Nanobody mutations against ribosome-binding factor A

The target was ribosome-binding factor A from Chloroflexus aurantiacus.

Target sequence: MAKHRLQQVADTMQRVLGDVIQKELKDPRVGFATVTGVEVSADLQHAKVRISVMGSPEEREAAMAALQRARGFLRKRVAEEMSYMRFVPELHLIQDTSLDYTMHMDEVFRAIQHERLVNPPKLDDEQ

Starting nanobody, numbered sequentially rather than by an antibody scheme: EVQLVESGGGVVQPGGSLRLSCVASRIILKNEPVAWYRQTPGNQRDWLATINKWGDTAYADSVKGRFTVSRDNAKNTVYLQMNSLRPEDTALYYCRDRSSTYWGQGTLVTVSS

Here is the predicted structure of the unmutated complex.
Amino acid sequence: MAKHRLQQVADTMQRVLGDVIQKELKDPRVGFATVTGVEVSADLQHAKVRISVMGSPEEREAAMAALQRARGFLRKRVAEEMSYMRFVPELHLIQDTSLDYTMHMDEVFRAIQHERLVNPPKLDDEQ
Amino acid sequence: EVQLVESGGGVVQPGGSLRLSCVASRIILKNEPVAWYRQTPGNQRDWLATINKWGDTAYADSVKGRFTVSRDNAKNTVYLQMNSLRPEDTALYYCRDRSSTYWGQGTLVTVSS
């Protein structure tokens, strides 16, 4: 019975959190972070927030650390945007590693670029 | 989909300076975070610096104090000013915004006497 309502809450939280991260967090390390999913517990006390960060492992670690430090601010902003709720779930920020597959595609492209450096065609500004 | 174009690379002596440029033709960069990376053959790309749409910056420890990222929104361009260059800075340099799906061609920096 409550699955439809839980999904609506989760969808709204995902939109709100995505907007806040992009528009209000000024730490440059979070600029490449994306909220990829939110799962809300049946009692509405906890929300798992899946976050994907485009970049190196160092960049991903730095972004997650910055987001964890900002968790209270994120929760406050959710509370303000979703004031129709009696309470706001605790946010549990977890890294979504599914985009690591996309980085494998980048490795194929990088191998092509490396070959061009070693055997360059005639192009502007390539050495 | 959208690709940024890097330029400004070249050959310089140790201790020298270069300014790299990152330009987009189909999006307005002022609303995007932009990051710089470099890569040598056989290694992963290393992050160097990021600038967000408000002009706040972050740097990797290896370049902090020597490299400066900046933006000129009137020219739709992000720059990487590289000072006190060292031989280990020799690499192919790339920029990326959040909407980039693929890496560009890069711009080669060679630090050599």
């Amino acid at each position: 019975m409550a699955k439809h309502r839980l999904q609506q809450v989760a969808d709204t939280m995902q939109r709100v959190l995505g907007d806040v991260i992009q528009k209000e967090l000024k730490d440059p390390r979070v600029g490449f972070a994306t909220v990829t999913g939110v799962e809300v517990s049946a009692d509405l006390q906890h929300a798992k927030v899946r976050i994907s960060v485009m970049g190196s492992p160092e960049e991903r670690e730095a972004a997650m650390a910055a987001l964890q430090r900002a968790r209270g601010f994120l929760r406050k902003r959710v509370a303000e945007e979703m004031s129709y709720m009696r309470f706001v779930p605790e946010l549990h920020l977890i890294q979504d590693t599914s985009l690591d597959y996309t980085m494998h595609m980048d490795e194929v492209f990088r191998a092509i670029q490396h070959e061009r450096l070693v055997n360059p065609p005639k192009l502007d500004d390539e050495q | 989909e959208v690709q940024l174009v890097e330029s400004g690379g070249g050959v310089v002596q140790p201790g020298g300076s270069l300014r790299l440029s990152c330009v987009a033709s189909r999006i307005i960069l002022k609303n995007e975070p932009v990051a710089w990376y470099r890569q040598t053959p056989g290694n992963q790309r290393d992050w160097l610096a990021t600038i967000n749409k408000w002009g706040d910056t972050a740097y990797a420890d290896s370049v902090k104090g020597r490299f400066t990222v900046s933006r000129d929104n009137a020219k739709n361009t992000v720059y990487l000013q590289m000072n006190s260059l060292r031989p280990e800075d020799t690499a192919l340099y790339y920029c990326r915004d959040r909407s980039s799906t693929y890496w560009g061609q890069g711009t080669l920096v060679t630090v050599s006497s």

All structures and outcomes here were predicted by a model, and none was tested experimentally.

The first design, K53Y+R98P, was far less likely to bind than the starting nanobody, by the model. Arg98 in CDR3 had hydrogen-bonded to target Gln22 and lain against Phe32, while Lys53 in CDR2 only grazed the target. Proline may have removed those CDR3 contacts and bent the loop, but the mutations were not tested separately. The starting nanobody remained the parent, the best design so far.

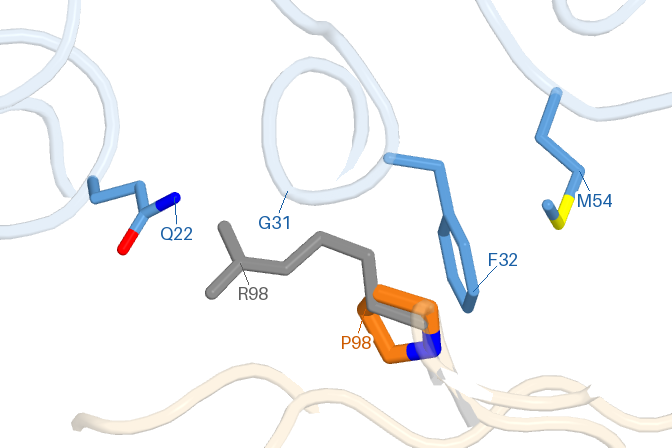
R98P laid onto the parent's pose, with the old side chain gray, the new one orange and target Gln22, Gly31, Phe32 and Met54 blue. The close-ups each come from a single predicted structure, whose polar contacts are dashed; a bond that most other predictions lack is treated as absent in the text.

T50Y, in CDR2, made predicted binding much less likely. Thr50 had rested against target Pro28, and the mutant could not be placed reliably. A tyrosine ring was probably too large for the space.

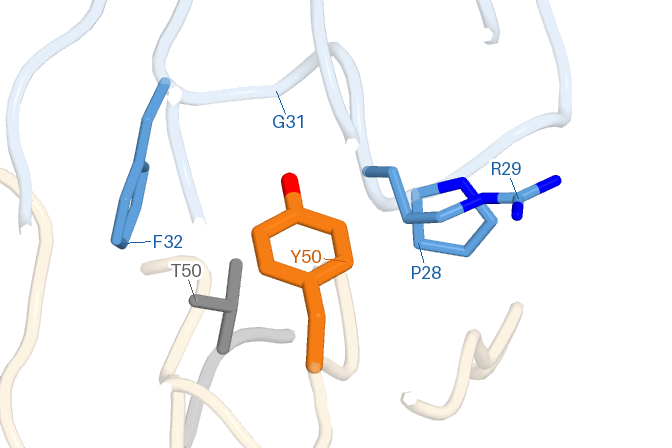
T50Y beside target Pro28, Arg29, Gly31 and Phe32.

With A35Q in CDR1, the modelled chance of binding fell sharply. The methyl group of Ala35 had met the ring of target Phe32, a close nonpolar contact that presumably could not accommodate a longer, polar side chain.

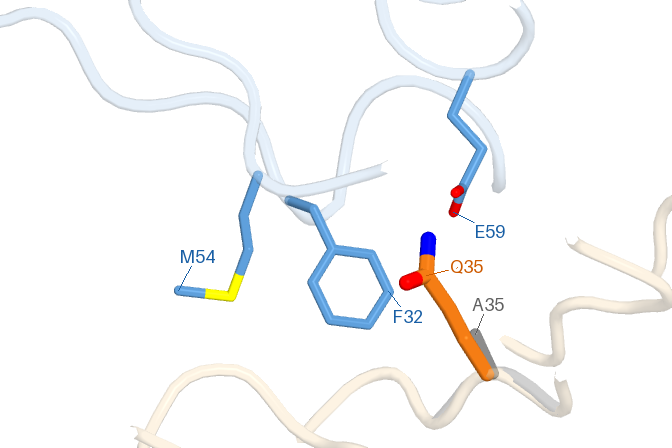
A35Q laid onto the parent's pose, near target Phe32, Met54 and Glu59.

The model rated W54N, in CDR2, far less likely to bind. Trp54 had packed against target Lys23 and Lys26. An indole offers a broad face to the hydrocarbon stems of lysines, which a small amide probably could not replace.

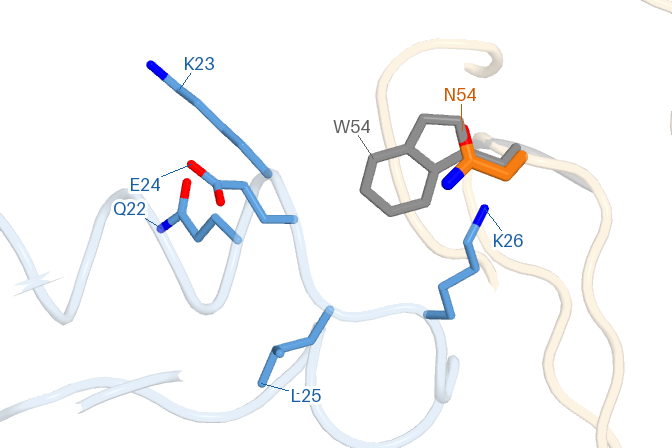
W54N beside the target stretch from Gln22 to Lys26.

R98D also left the nanobody much less likely to bind in the prediction. Aspartate reversed the charge and was probably too short to reach target Gln22 or cover Phe32 as arginine had.

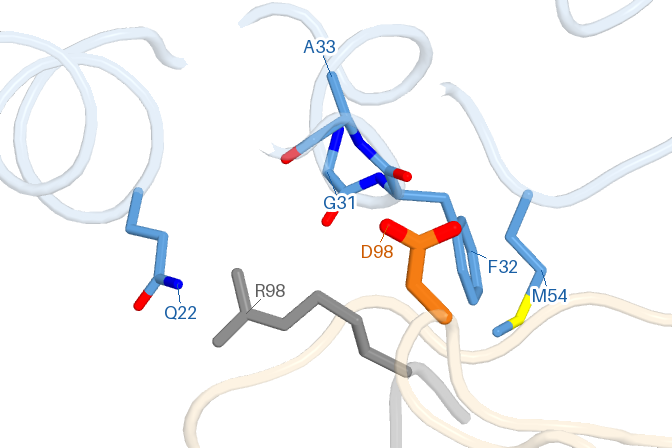
R98D laid onto the parent's pose, near target Gln22, Gly31, Phe32 and Ala33.

For W54Q, predicted binding was far less likely than for the parent. Glutamine is one carbon longer than asparagine, but the extra reach apparently did not substitute for an aromatic surface against target Lys23 and Lys26.

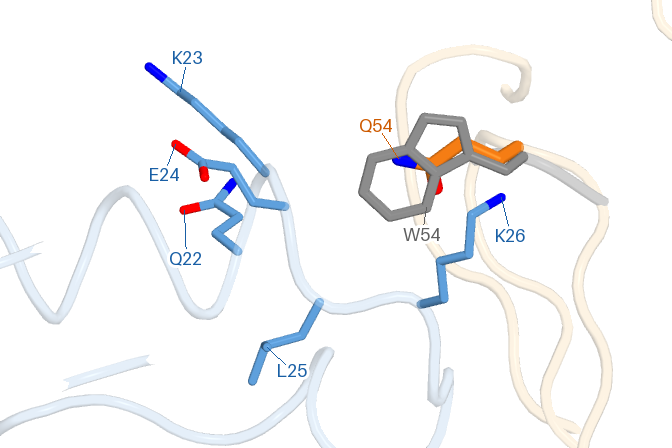
W54Q with target Lys23, Lys26 and their neighbours.

The CDR2 pair K53L+T57W greatly lowered the modelled likelihood of binding. Lys53 had only brushed target Gln22 and Lys23, and Thr57 had scarcely met Pro28. Such light contacts did not explain the loss, and neither mutation could be singled out.

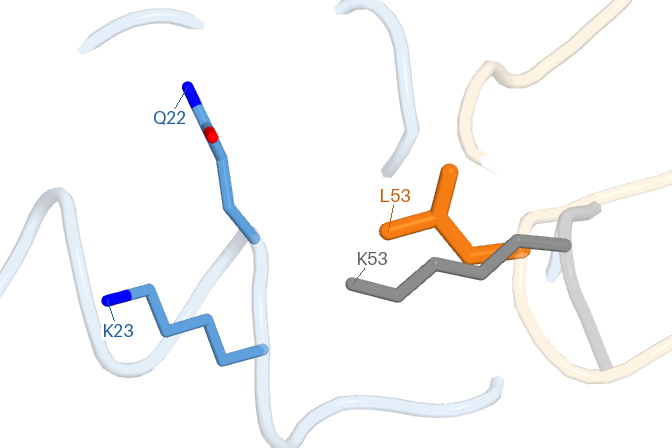
K53L laid onto the parent's pose, near target Gln22 and Lys23.

R96P, at the base of CDR3, was far less likely to bind, by the model. Arg96 had lain against target Met54. Proline may have lost that contact and, lacking a backbone NH, disturbed the strand leading into the loop.

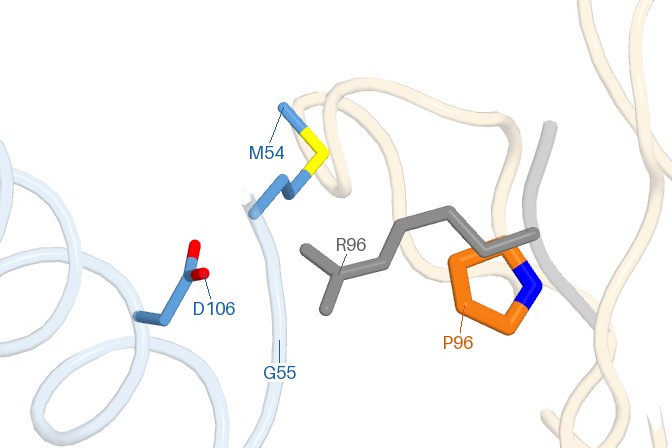
R96P laid onto the parent's pose, near target Met54, Gly55 and Asp106.

After V34G in CDR1, the model found binding much less likely. Val34 had hardly touched target Phe32, so direct contact offered little explanation. Glycine may instead have loosened the backbone carrying binder Pro33 and Ala35, which both met that ring.

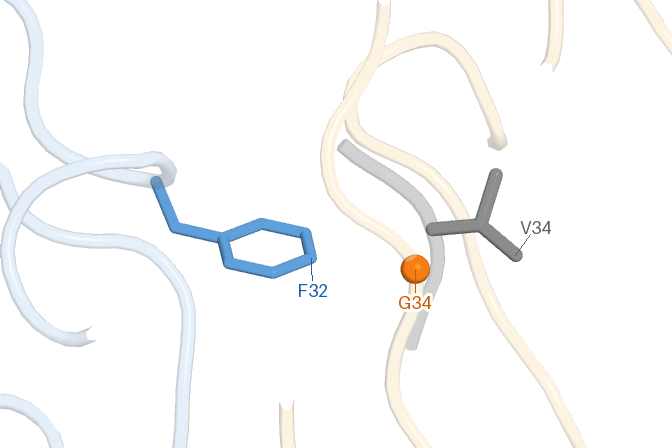
V34G beside target Phe32.

D97L, in CDR3, made predicted binding less likely, though the drop was milder than the earlier ones. Asp97 had made only glancing contact with target Phe32, and the mutant gave no dependable pose, leaving the cause unclear.

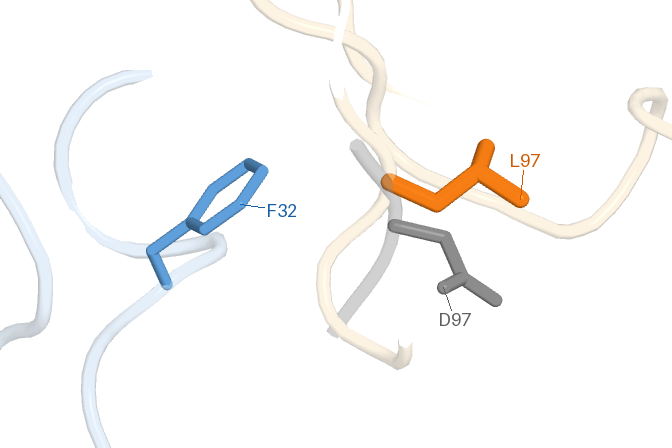
D97L beside target Phe32.

The W54T design came out far less likely to bind in the model. Threonine was the third smaller, polar replacement to fare badly here, strengthening the inference that target Lys23 and Lys26 favored a large, flat partner.

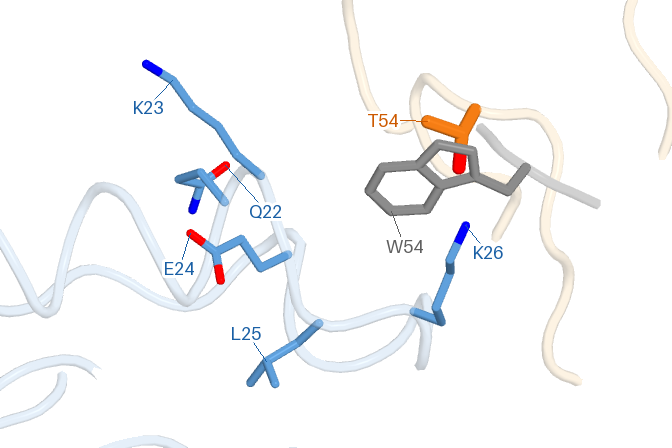
W54T facing target residues Gln22 through Lys26.

R96Y sharply reduced the predicted chance of binding. Aromatic rings often pair well with methionine, but beside target Met54 tyrosine was no substitute for Arg96. Together with R96P, this suggested that arginine's flexible length or its charge mattered.

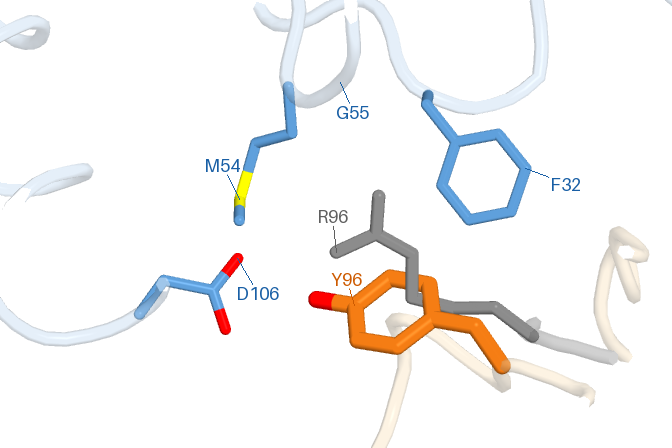
R96Y among target Phe32, Met54, Gly55 and Asp106.

By the model, P33G in CDR1 was much less likely to bind. Pro33 had sat against target Gly31 and Phe32, and glycine probably gave up both that nonpolar surface and the ring's rigidity. No mutation had yet been carried forward.

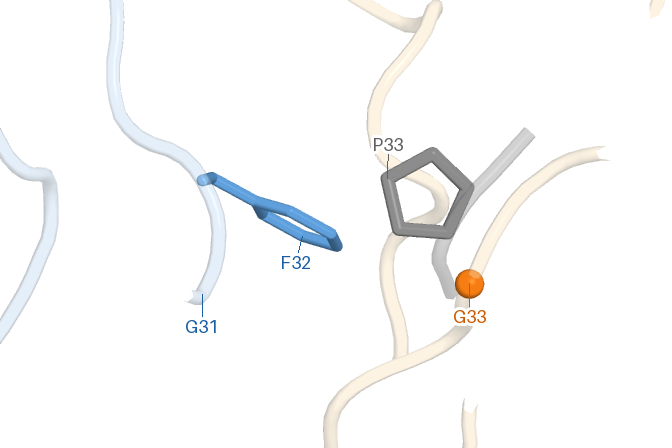
P33G next to target Gly31 and Phe32.

D56R, in CDR2, was more likely to bind, by the model, and became the parent. Asp56 had packed against target Pro28 alone, whereas Arg56 reached Lys26 too. The added packing may have outweighed the cost of bringing two positive charges close together.

The pose also shifted, so the gain may not have been purely local. Binder Thr50 moved from target Pro28 to Phe32, and framework Leu92 lost contact with target Leu117. Binder Arg98 exchanged its hydrogen bond to target Gln22 for bonds to the backbone of Gly31 and Ala33.

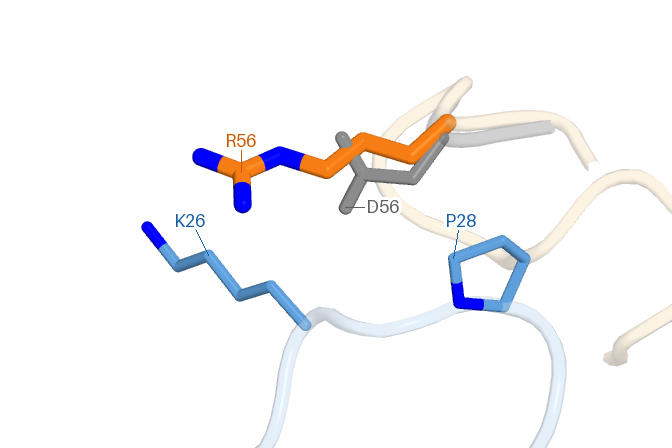
D56R near target Lys26 and Pro28, with the old binder laid onto the new pose.

Adding D97S+R98K raised the predicted likelihood of binding, and both mutations were kept. The pose shifted again. Ser97, like the aspartate, only skimmed target Phe32 and Met54. Lys98 retained the packing on Phe32 and the backbone hydrogen bond to Ala33, though not the one to Gly31. Unlike proline or aspartate, lysine preserved a long stem with a positive tip, which plausibly suited an aromatic ring beside backbone carbonyls. These contacts did not clearly explain the gain, and neither mutation could be credited alone.

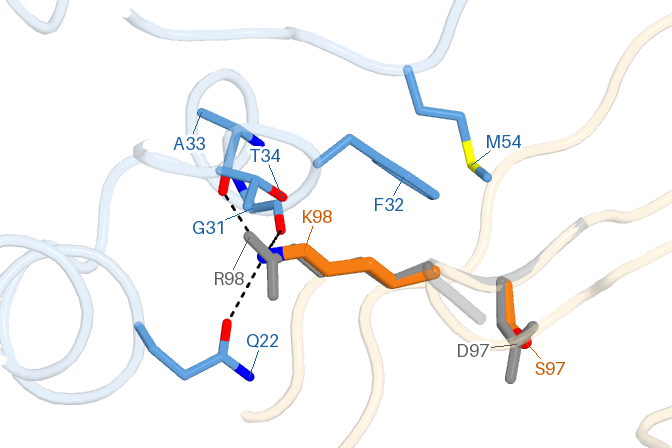
D97S+R98K near target Gly31, Phe32, Ala33, Thr34 and Met54, with the old binder laid onto the new pose.

T50V left the modelled chance of binding about the same and was not kept. Val50 touched target Pro28 where Thr50 had touched Phe32, while binder Ala58 lost its own contact with Pro28. This looked like an even trade. Valine is close to threonine in size, so the contrast with tyrosine suggested that size mattered more than the hydroxyl.

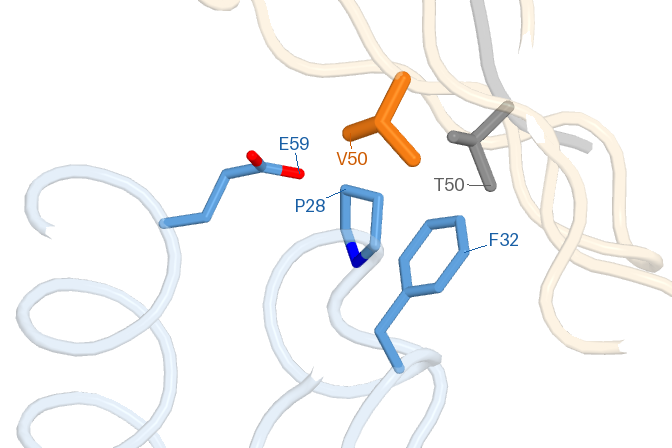
T50V among target Pro28, Phe32 and Glu59.

With A58V in CDR2, the model judged binding more likely, and the mutation was kept. In the parent, Ala58 had touched only target Pro28, whereas Val58 also met Arg29. Its extra methyl groups probably filled space along that stretch. Elsewhere, Tyr102 in CDR3 gained a contact with target Phe109, which may have contributed.

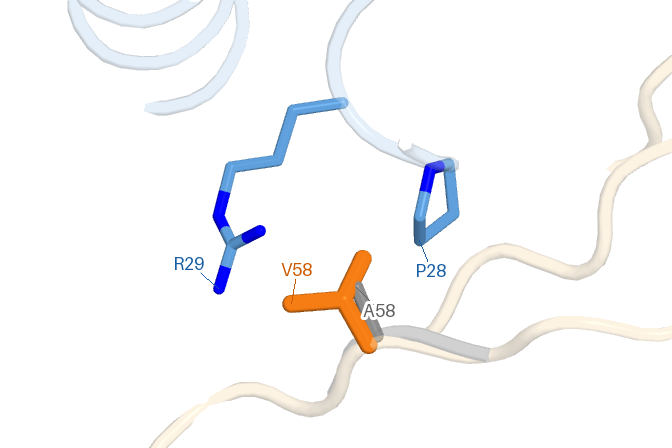
A58V beside target Pro28 and Arg29.

The best design overall carried D56R+A58V+D97S+R98K. By the model, it was far more likely to bind than the starting nanobody, and its interface was confidently predicted.

Final sequence: EVQLVESGGGVVQPGGSLRLSCVASRIILKNEPVAWYRQTPGNQRDWLATINKWGRTVYADSVKGRFTVSRDNAKNTVYLQMNSLRPEDTALYYCRSKSSTYWGQGTLVTVSS

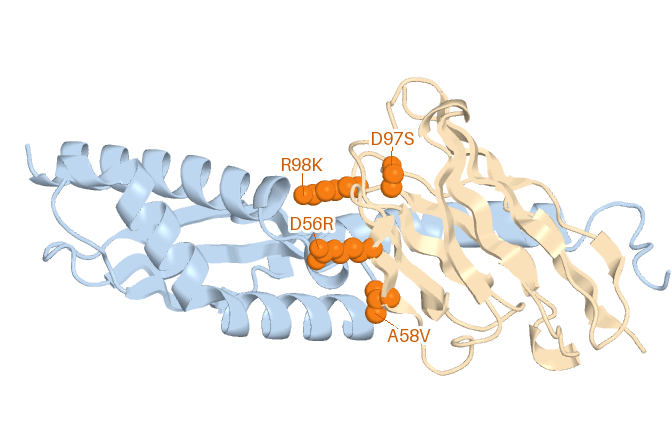
The whole final complex, with the target pale blue, the binder pale orange and the mutated side chains as orange spheres.

Overall, the predictions favored a binder that fitted closely around the target stretch from Gln22 to Thr34. Target Phe32 was met by compact residues, binder Pro33, Ala35 and Thr50, and by a long, positive side chain at 98. In the best design, Lys98 also hydrogen-bonded to target Thr34 and the backbone of Ala33. In CDR2, the favored residues were a broad aromatic at 54 against target Lys23, Leu25 and Lys26, a long arginine at 56 across Lys26 and Pro28, and a small branched valine at 58 against Pro28 and Arg29. Arginine was preferred at binder position 96, beside target Met54.

Other modelled contacts were never probed individually. Binder Asn52 and Lys53 hydrogen-bonded to the target backbone at Lys26 and Gln22, respectively. Framework Tyr37 and Trp47 met the target's Glu58 and Glu59 patch, and binder Tyr102 and Trp103 lay against target Phe109 and Arg110.

The predictions disfavored bulky replacements at binder positions 35 and 50, glycine at 33 or 34, smaller polar residues at 54, proline or tyrosine at 96, leucine at 97 and aspartate at 98. They favored preserving the close fit around target Phe32 while extending CDR2 side chains over the surface around target Pro28.